Student: Which residue stands out at this site on CheW, the purine-binding chemotaxis protein from Anaerolineales?

Tutor: An isoleucine on a strand, which the starting nanobody touches through both hydrogen bonds and side-chain packing. All the structures and binding outcomes here are computed, not measured.

Student: Here are the sequences, each numbered sequentially rather than by an antibody scheme.

Target: MEKQLVIFELAGEQFGIEIAVVESIVKLQEITKVPQMPDYMEGITNLRGTVLPVIDLEKRFGTPVHEHTRDTRIVVVNIGSLKMGMIVSAVSEVLTIDDSLIEPAPALVTTVNSRFITGIARVENRLIILLDLHLVLSQEEREKASAMASY

Starting binder: QVQLQESGGGLVQAGGSLRLSCAASGGISSISAMAWFRQAPGKAREFAAGIELKEDSTDYEDSVKGRFTISRDNAKNTMYLQMNSLKPEDTAVYYCAAARLNTDEFLDIEILGQYWGKGTQVTVSS

Structure prediction before any mutation:
Amino acid sequence: MEKQLVIFELAGEQFGIEIAVVESIVKLQEITKVPQMPDYMEGITNLRGTVLPVIDLEKRFGTPVHEHTRDTRIVVVNIGSLKMGMIVSAVSEVLTIDDSLIEPAPALVTTVNSRFITGIARVENRLIILLDLHLVLSQEEREKASAMASY
Amino acid sequence: QVQLQESGGGLVQAGGSLRLSCAASGGISSISAMAWFRQAPGKAREFAAGIELKEDSTDYEDSVKGRFTISRDNAKNTMYLQMNSLKPEDTAVYYCAAARLNTDEFLDIEILGQYWGKGTQVTVSS
């Protein structure tokens, strides 16, 4: 069975999420901070009339935070009923892979905490780290993000 | 399974006009954005014009803005590029590209574009 993945970059590492959860990819735009939220919750943004919460994945993962560039993008995703943006360093491609290429993640394959990872795919000389967005944000955190967008 | 076929290229005098067509077939319901890219001899391929297919939002590279118009005919699954006031520097192979993901940055179609045509030559003589 084949999967289509949106491949994006953080800190020189490649990550993949299923295209089915991705609504759009947009350039970085102004984000309004919301007080008393965790640092990785950057705030809210208005995308064509829709207010949505935005998180910074480098901050969520606790990895070194890099300056935004012209390659920086917001990947807009749906997680259950939550629509949100994720700041990434770049988006590099849409890749089709067979499910058989997906392996369990070894404990020290990346600087990102393995609790966010569902597997890895090895494609030629590249290692792609597969994320499950339900693991990246807990249900409680998703509820906070949803409430933030209601302000 | 999506296939893109360009047509309408050719030789034209400076100041003239051409209309390029890109006919789409196959699983076309999955396409959210389309664009024209062009590549002159010895140069990198560059974005020329793009269209988002849900709301028909368009964008153009500055050098062609005002001279080129992108449009589409939903009934024929065909995108067009009307090129007016052509200049010798518009000489290039023009490629049609399509992406499944929606985007407001049409340059990203070069990276995210899953489907490409073979290109059509446009030559503008002085």

So that is the target's Ile25. Each variant is compared with the reference, the best design so far, and every mutation lies in the binder's CDR3 loop. Is Ile111 to Thr better, worse or the same?

Tutor: Worse, by prediction. Ile111 rests against the target's Ser92, and with threonine the complex has no reliable pose. A smaller, more polar side chain probably covers that spot less well.

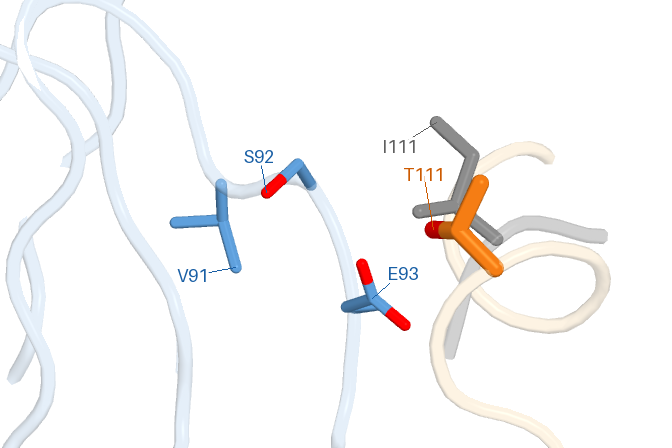
Ile111 to Thr near the target's Val91, Ser92 and Glu93, with the old side chain gray, the new one orange and target residues blue. These views use one predicted model apiece and draw its polar contacts as dashes; some don't hold up in repeat predictions, and the text doesn't count them.

Student: After Gln114 to Phe, does binding go down?

Tutor: Yes, it is predicted to. Gln114 lies against the target's Val94. Phenylalanine might seem a natural partner for valine, but the variant finds no convincing placement, perhaps because the rigid ring is too bulky.

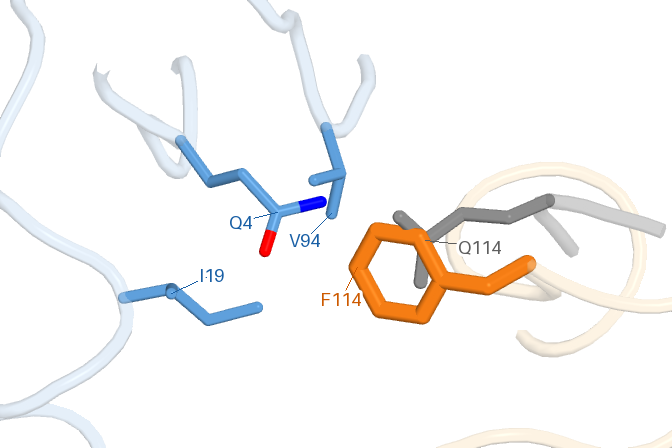
Gln114 to Phe, with the target's Gln4, Ile19 and Val94.

Student: What would you expect from Thr103 to Gln?

Tutor: Weaker binding, likely. Thr103 hydrogen-bonds to the backbone of the target's Ile25. Glutamine can form such bonds too, but its length may be awkward here, and the modelled binding mode becomes uncertain.

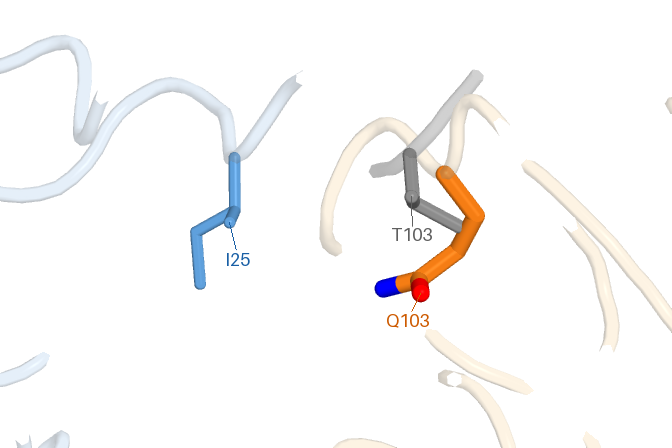
Thr103 to Gln beside the target's Ile25.

Student: How does Glu105 to Asp affect the bound state?

Tutor: Its predicted stability is about the same. Glu105 only grazes the target's Lys27 and Arg73, whereas aspartate packs against Lys27 and forms a salt bridge with it. Exposed charge pairs often gain little over contact with water, which may apply here. The starting design remains the reference.

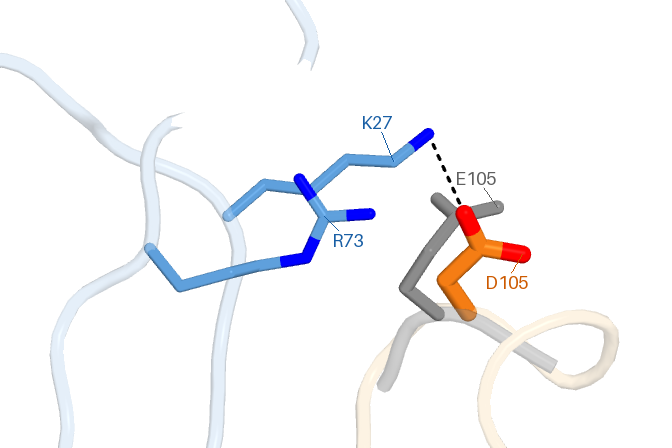
Glu105 to Asp, with the target's Lys27 and Arg73.

Student: Does Thr103 to Tyr weaken or strengthen binding?

Tutor: It weakens it in the model. Tyrosine keeps a hydroxyl, but on a large ring, and no trustworthy pose replaces the one with threonine bonded to the target's Ile25. Together with glutamine, this suggests limited room.

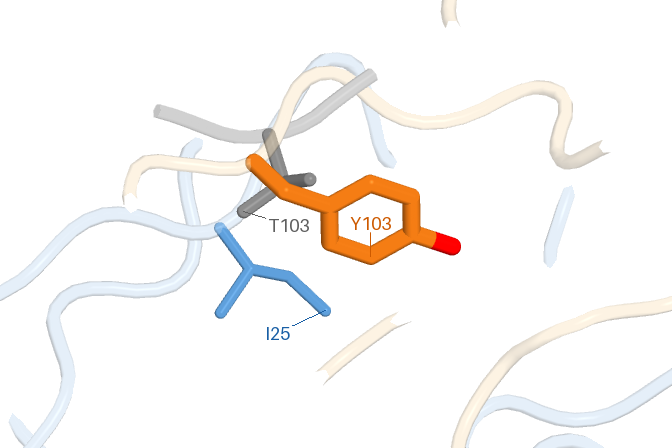
Thr103 to Tyr beside the target's Ile25.

Student: What does Leu101 to Ile do to affinity?

Tutor: It raises predicted affinity greatly, and this variant becomes the reference. Leucine sits against the target's Ile19, Val22 and Ile25. Isoleucine keeps that hydrophobic patch and also reaches Ser24, while the binder's Glu55 gains contact with the target's Arg48. Branching closer to the backbone may fit the patch better and favor an extended conformation alongside the target's strand.

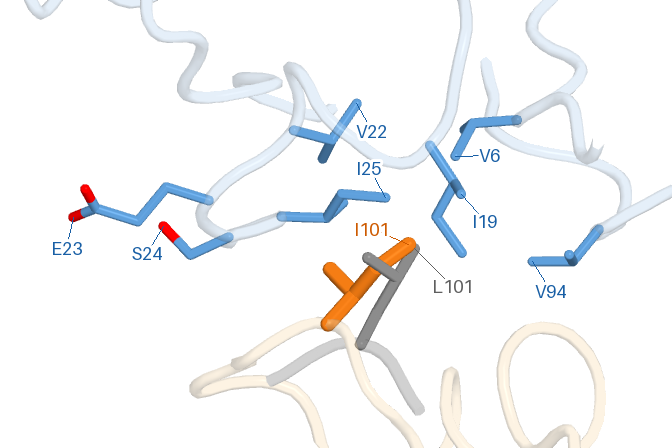
Leu101 to Ile among the target's Ile19, Val22, Ser24 and Ile25.

Student: How does Asn102 to Ile compare with that new reference?

Tutor: It is predicted to be worse. Either residue pairs backbone to backbone with the target's Glu23 and Ile25 and touches Ser24, so the local contacts don't explain it. Elsewhere, the binder's Arg100 loses its hydrogen bond to the target's Gln4 and its packing on Ile19, and Glu55 leaves Arg48. The binder's Glu105 gains a salt bridge to Lys27, apparently too little to compensate.

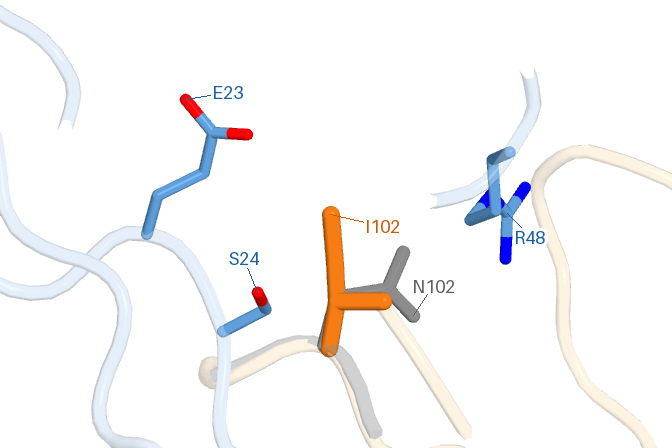
Asn102 to Ile, with the target's Glu23, Ser24 and Arg48.

Student: Does binding drop after Asp104 to Tyr?

Tutor: Yes, modelled binding drops. Asp104 packs against the target's Val26 and hydrogen-bonds to the backbone of Lys27. Tyrosine gives up both and leans on the target's Arg48, which loses the binder's Glu55. New bonds from the binder's Ser57 to Arg48 and Glu105 to Lys27 seem not to replace a short side chain's hold on the strand.

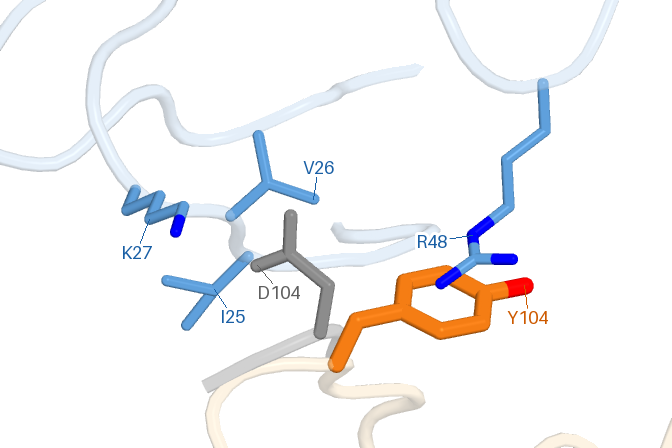
Asp104 to Tyr, with the target's Val26, Lys27 and Arg48.

Student: What should I expect from Ile101 to Thr?

Tutor: Expect much weaker binding. The packing on the target's Ile19, Val22, Ser24 and Ile25 gives way to no dependable pose. Threonine branches like isoleucine but is smaller and polar, so the patch seems to need hydrophobic bulk as well.

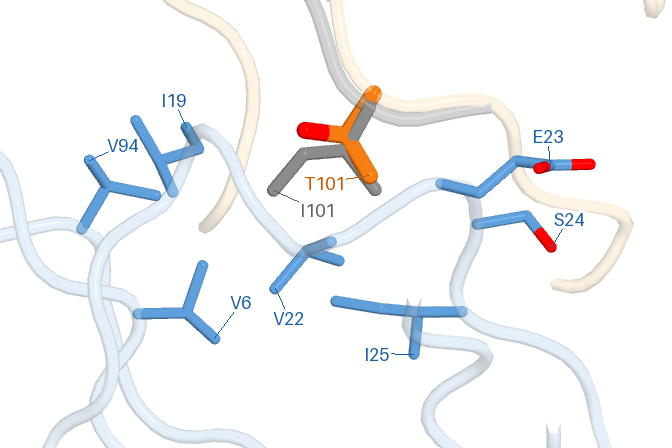
Ile101 to Thr among the target's Ile19, Val22, Ser24 and Ile25.

Student: What is the impact of Asp108 to Glu on the bound state?

Tutor: The prediction is a large destabilisation. Both acids form a salt bridge with the target's Arg73. The binder's Glu55 loses Arg48 and its Glu105 pairs with Lys27, but that hardly explains so large a loss. Possibly the extra methylene strains the loop.

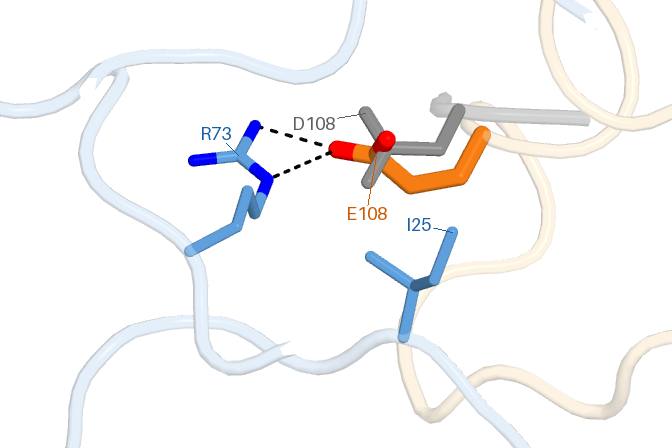
Asp108 to Glu, with the target's Ile25 and Arg73.

Student: And does Asp108 to Gln strengthen or weaken binding?

Tutor: It weakens computed binding. Neutral glutamine loses the salt bridge and just brushes the target's Arg73, which pairs with the binder's Glu105 instead. Glu55 again leaves Arg48. Since glutamate keeps the charge yet fares worse still, aspartate's short reach probably matters.

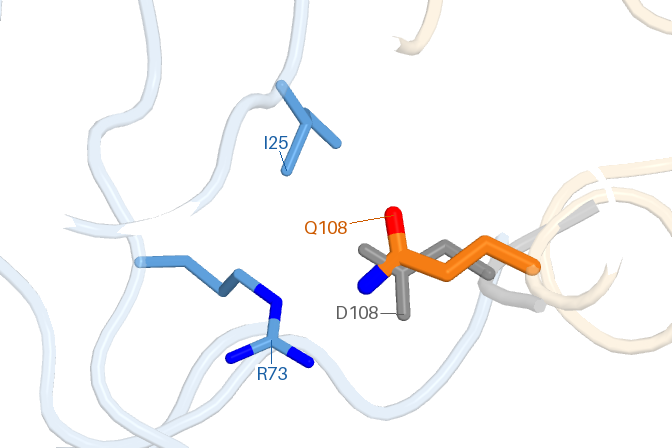
Asp108 to Gln, with the target's Ile25 and Arg73.

Student: What happens to affinity with Ile101 to Lys?

Tutor: Predicted affinity falls sharply, and the binder has no well-defined placement. Lysine would bring a charge to where isoleucine meets the target's Ile19, Val22 and Ile25, and burying it among those side chains is probably costly.

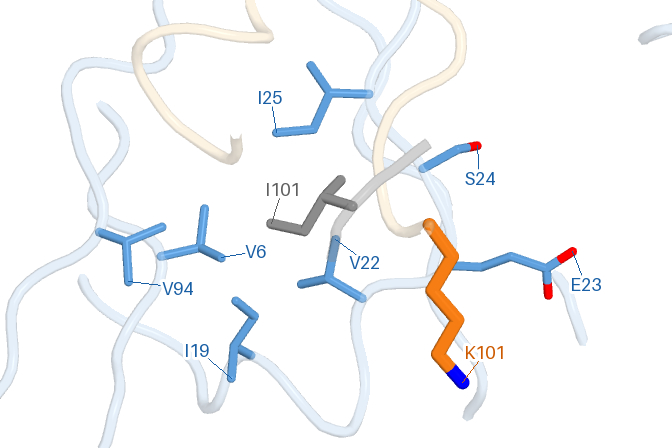
Ile101 to Lys among the target's Ile19, Val22, Ser24 and Ile25.

Student: Is Thr103 to Val better or worse than the reference?

Tutor: Better, by prediction, so it joins Ile101 in the new reference. Threonine's hydrogen bond to the target's Ile25 backbone goes, and Val103 uses its own backbone to bond to the target's Arg48. The binder's Glu105 gains the Lys27 salt bridge, while Glu55 leaves Arg48. Valine has nearly threonine's shape, unlike glutamine or tyrosine, so compactness seems to count for more than the hydroxyl.

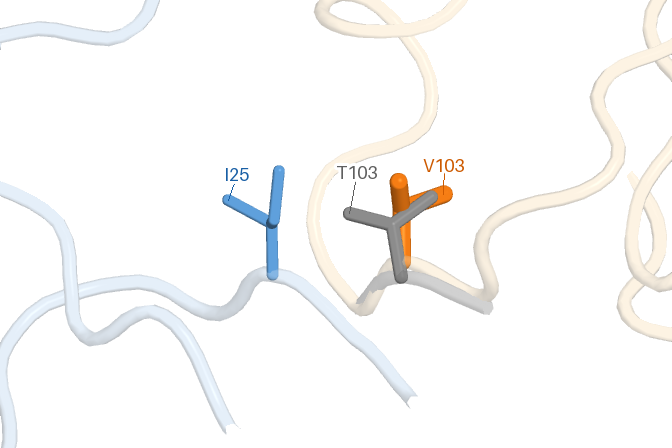
Thr103 to Val beside the target's Ile25.

Student: With Val103 in place, does Asn102 to Ile lower binding?

Tutor: Yes, and the predicted fall is large. The backbone pairing with the target's Glu23 and Ile25 survives, as does contact with Ser24. But the binder's Arg100 comes off Ile19, and Val103 loses its bond to Arg48. In both backgrounds, isoleucine here appears to unsettle its neighbours.

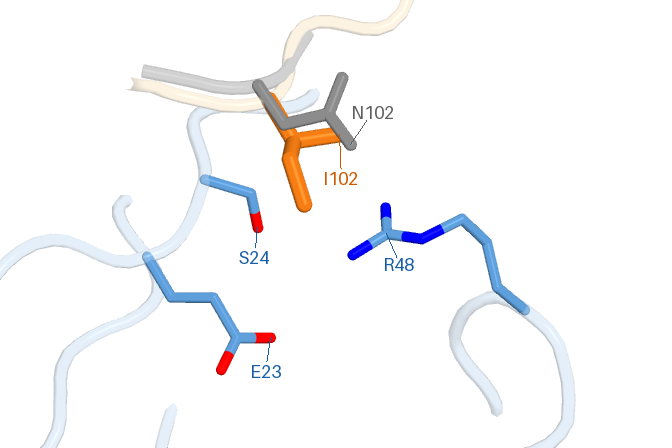
Asn102 to Ile in the Val103 background, with the target's Glu23, Ser24 and Arg48.

Student: What would you expect from Asp108 to Glu on this same reference?

Tutor: Much weaker binding, likely. The salt bridge to the target's Arg73 persists, but the binder's Val103 loses its bond to Arg48. That fits the idea that a longer acid shifts the loop, without proving it.

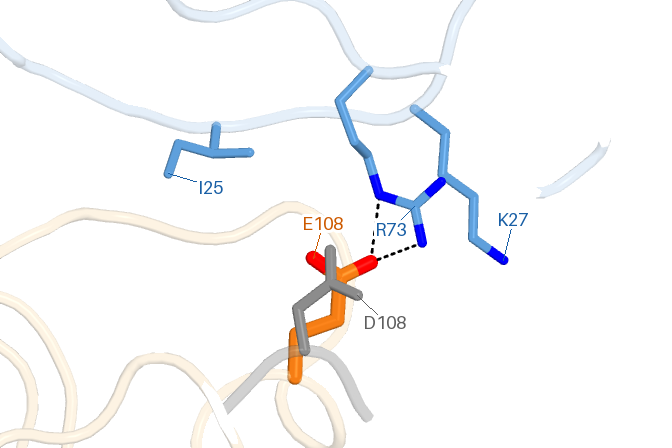
Asp108 to Glu in the Val103 background, with the target's Ile25, Lys27 and Arg73.

Student: Which design comes out best overall?

Tutor: The one carrying Leu101 to Ile and Thr103 to Val. It is predicted to bind far better than the start, with moderate confidence in the modelled interface.

Final binder: QVQLQESGGGLVQAGGSLRLSCAASGGISSISAMAWFRQAPGKAREFAAGIELKEDSTDYEDSVKGRFTISRDNAKNTMYLQMNSLKPEDTAVYYCAAARINVDEFLDIEILGQYWGKGTQVTVSS

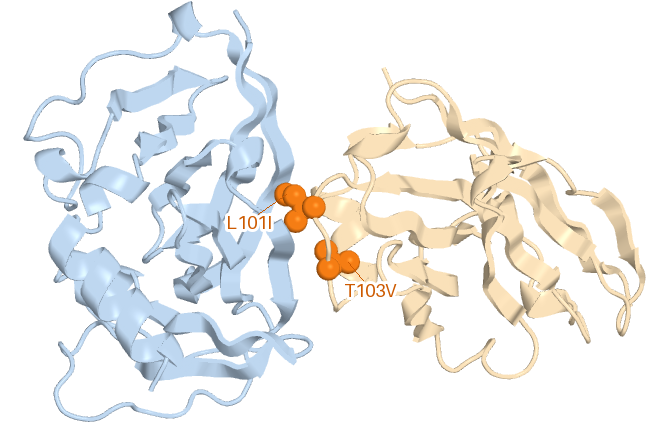
The whole final complex, with the target pale blue, the binder pale orange and the side chains changed from the start as orange spheres.

Student: So what does this target want from a binder?

Tutor: The predictions favor a CDR3 lying along the target's strand from Glu23 to Lys27. At binder position 101 they favor a branched hydrophobe, isoleucine over leucine, against Ile19, Val22 and Ile25. Asn102 supplies backbone pairing, and position 103 suits a compact residue, with valine the best tried. Short acids suit 104, by the Lys27 backbone, and 108, opposite Arg73, while either acid serves at 105. On the flanks, the binder's Arg100, Ile111, Leu112 and Gln114 meet the target's Gln4, Ser92, Ile25 and Val94 respectively.

The predictions argue against polar or charged residues at 101, isoleucine at 102, long side chains at 103 or 108, aromatic rings at 104 or 114, and threonine at 111. They favor close steric fit over simply adding bulk or salt bridges.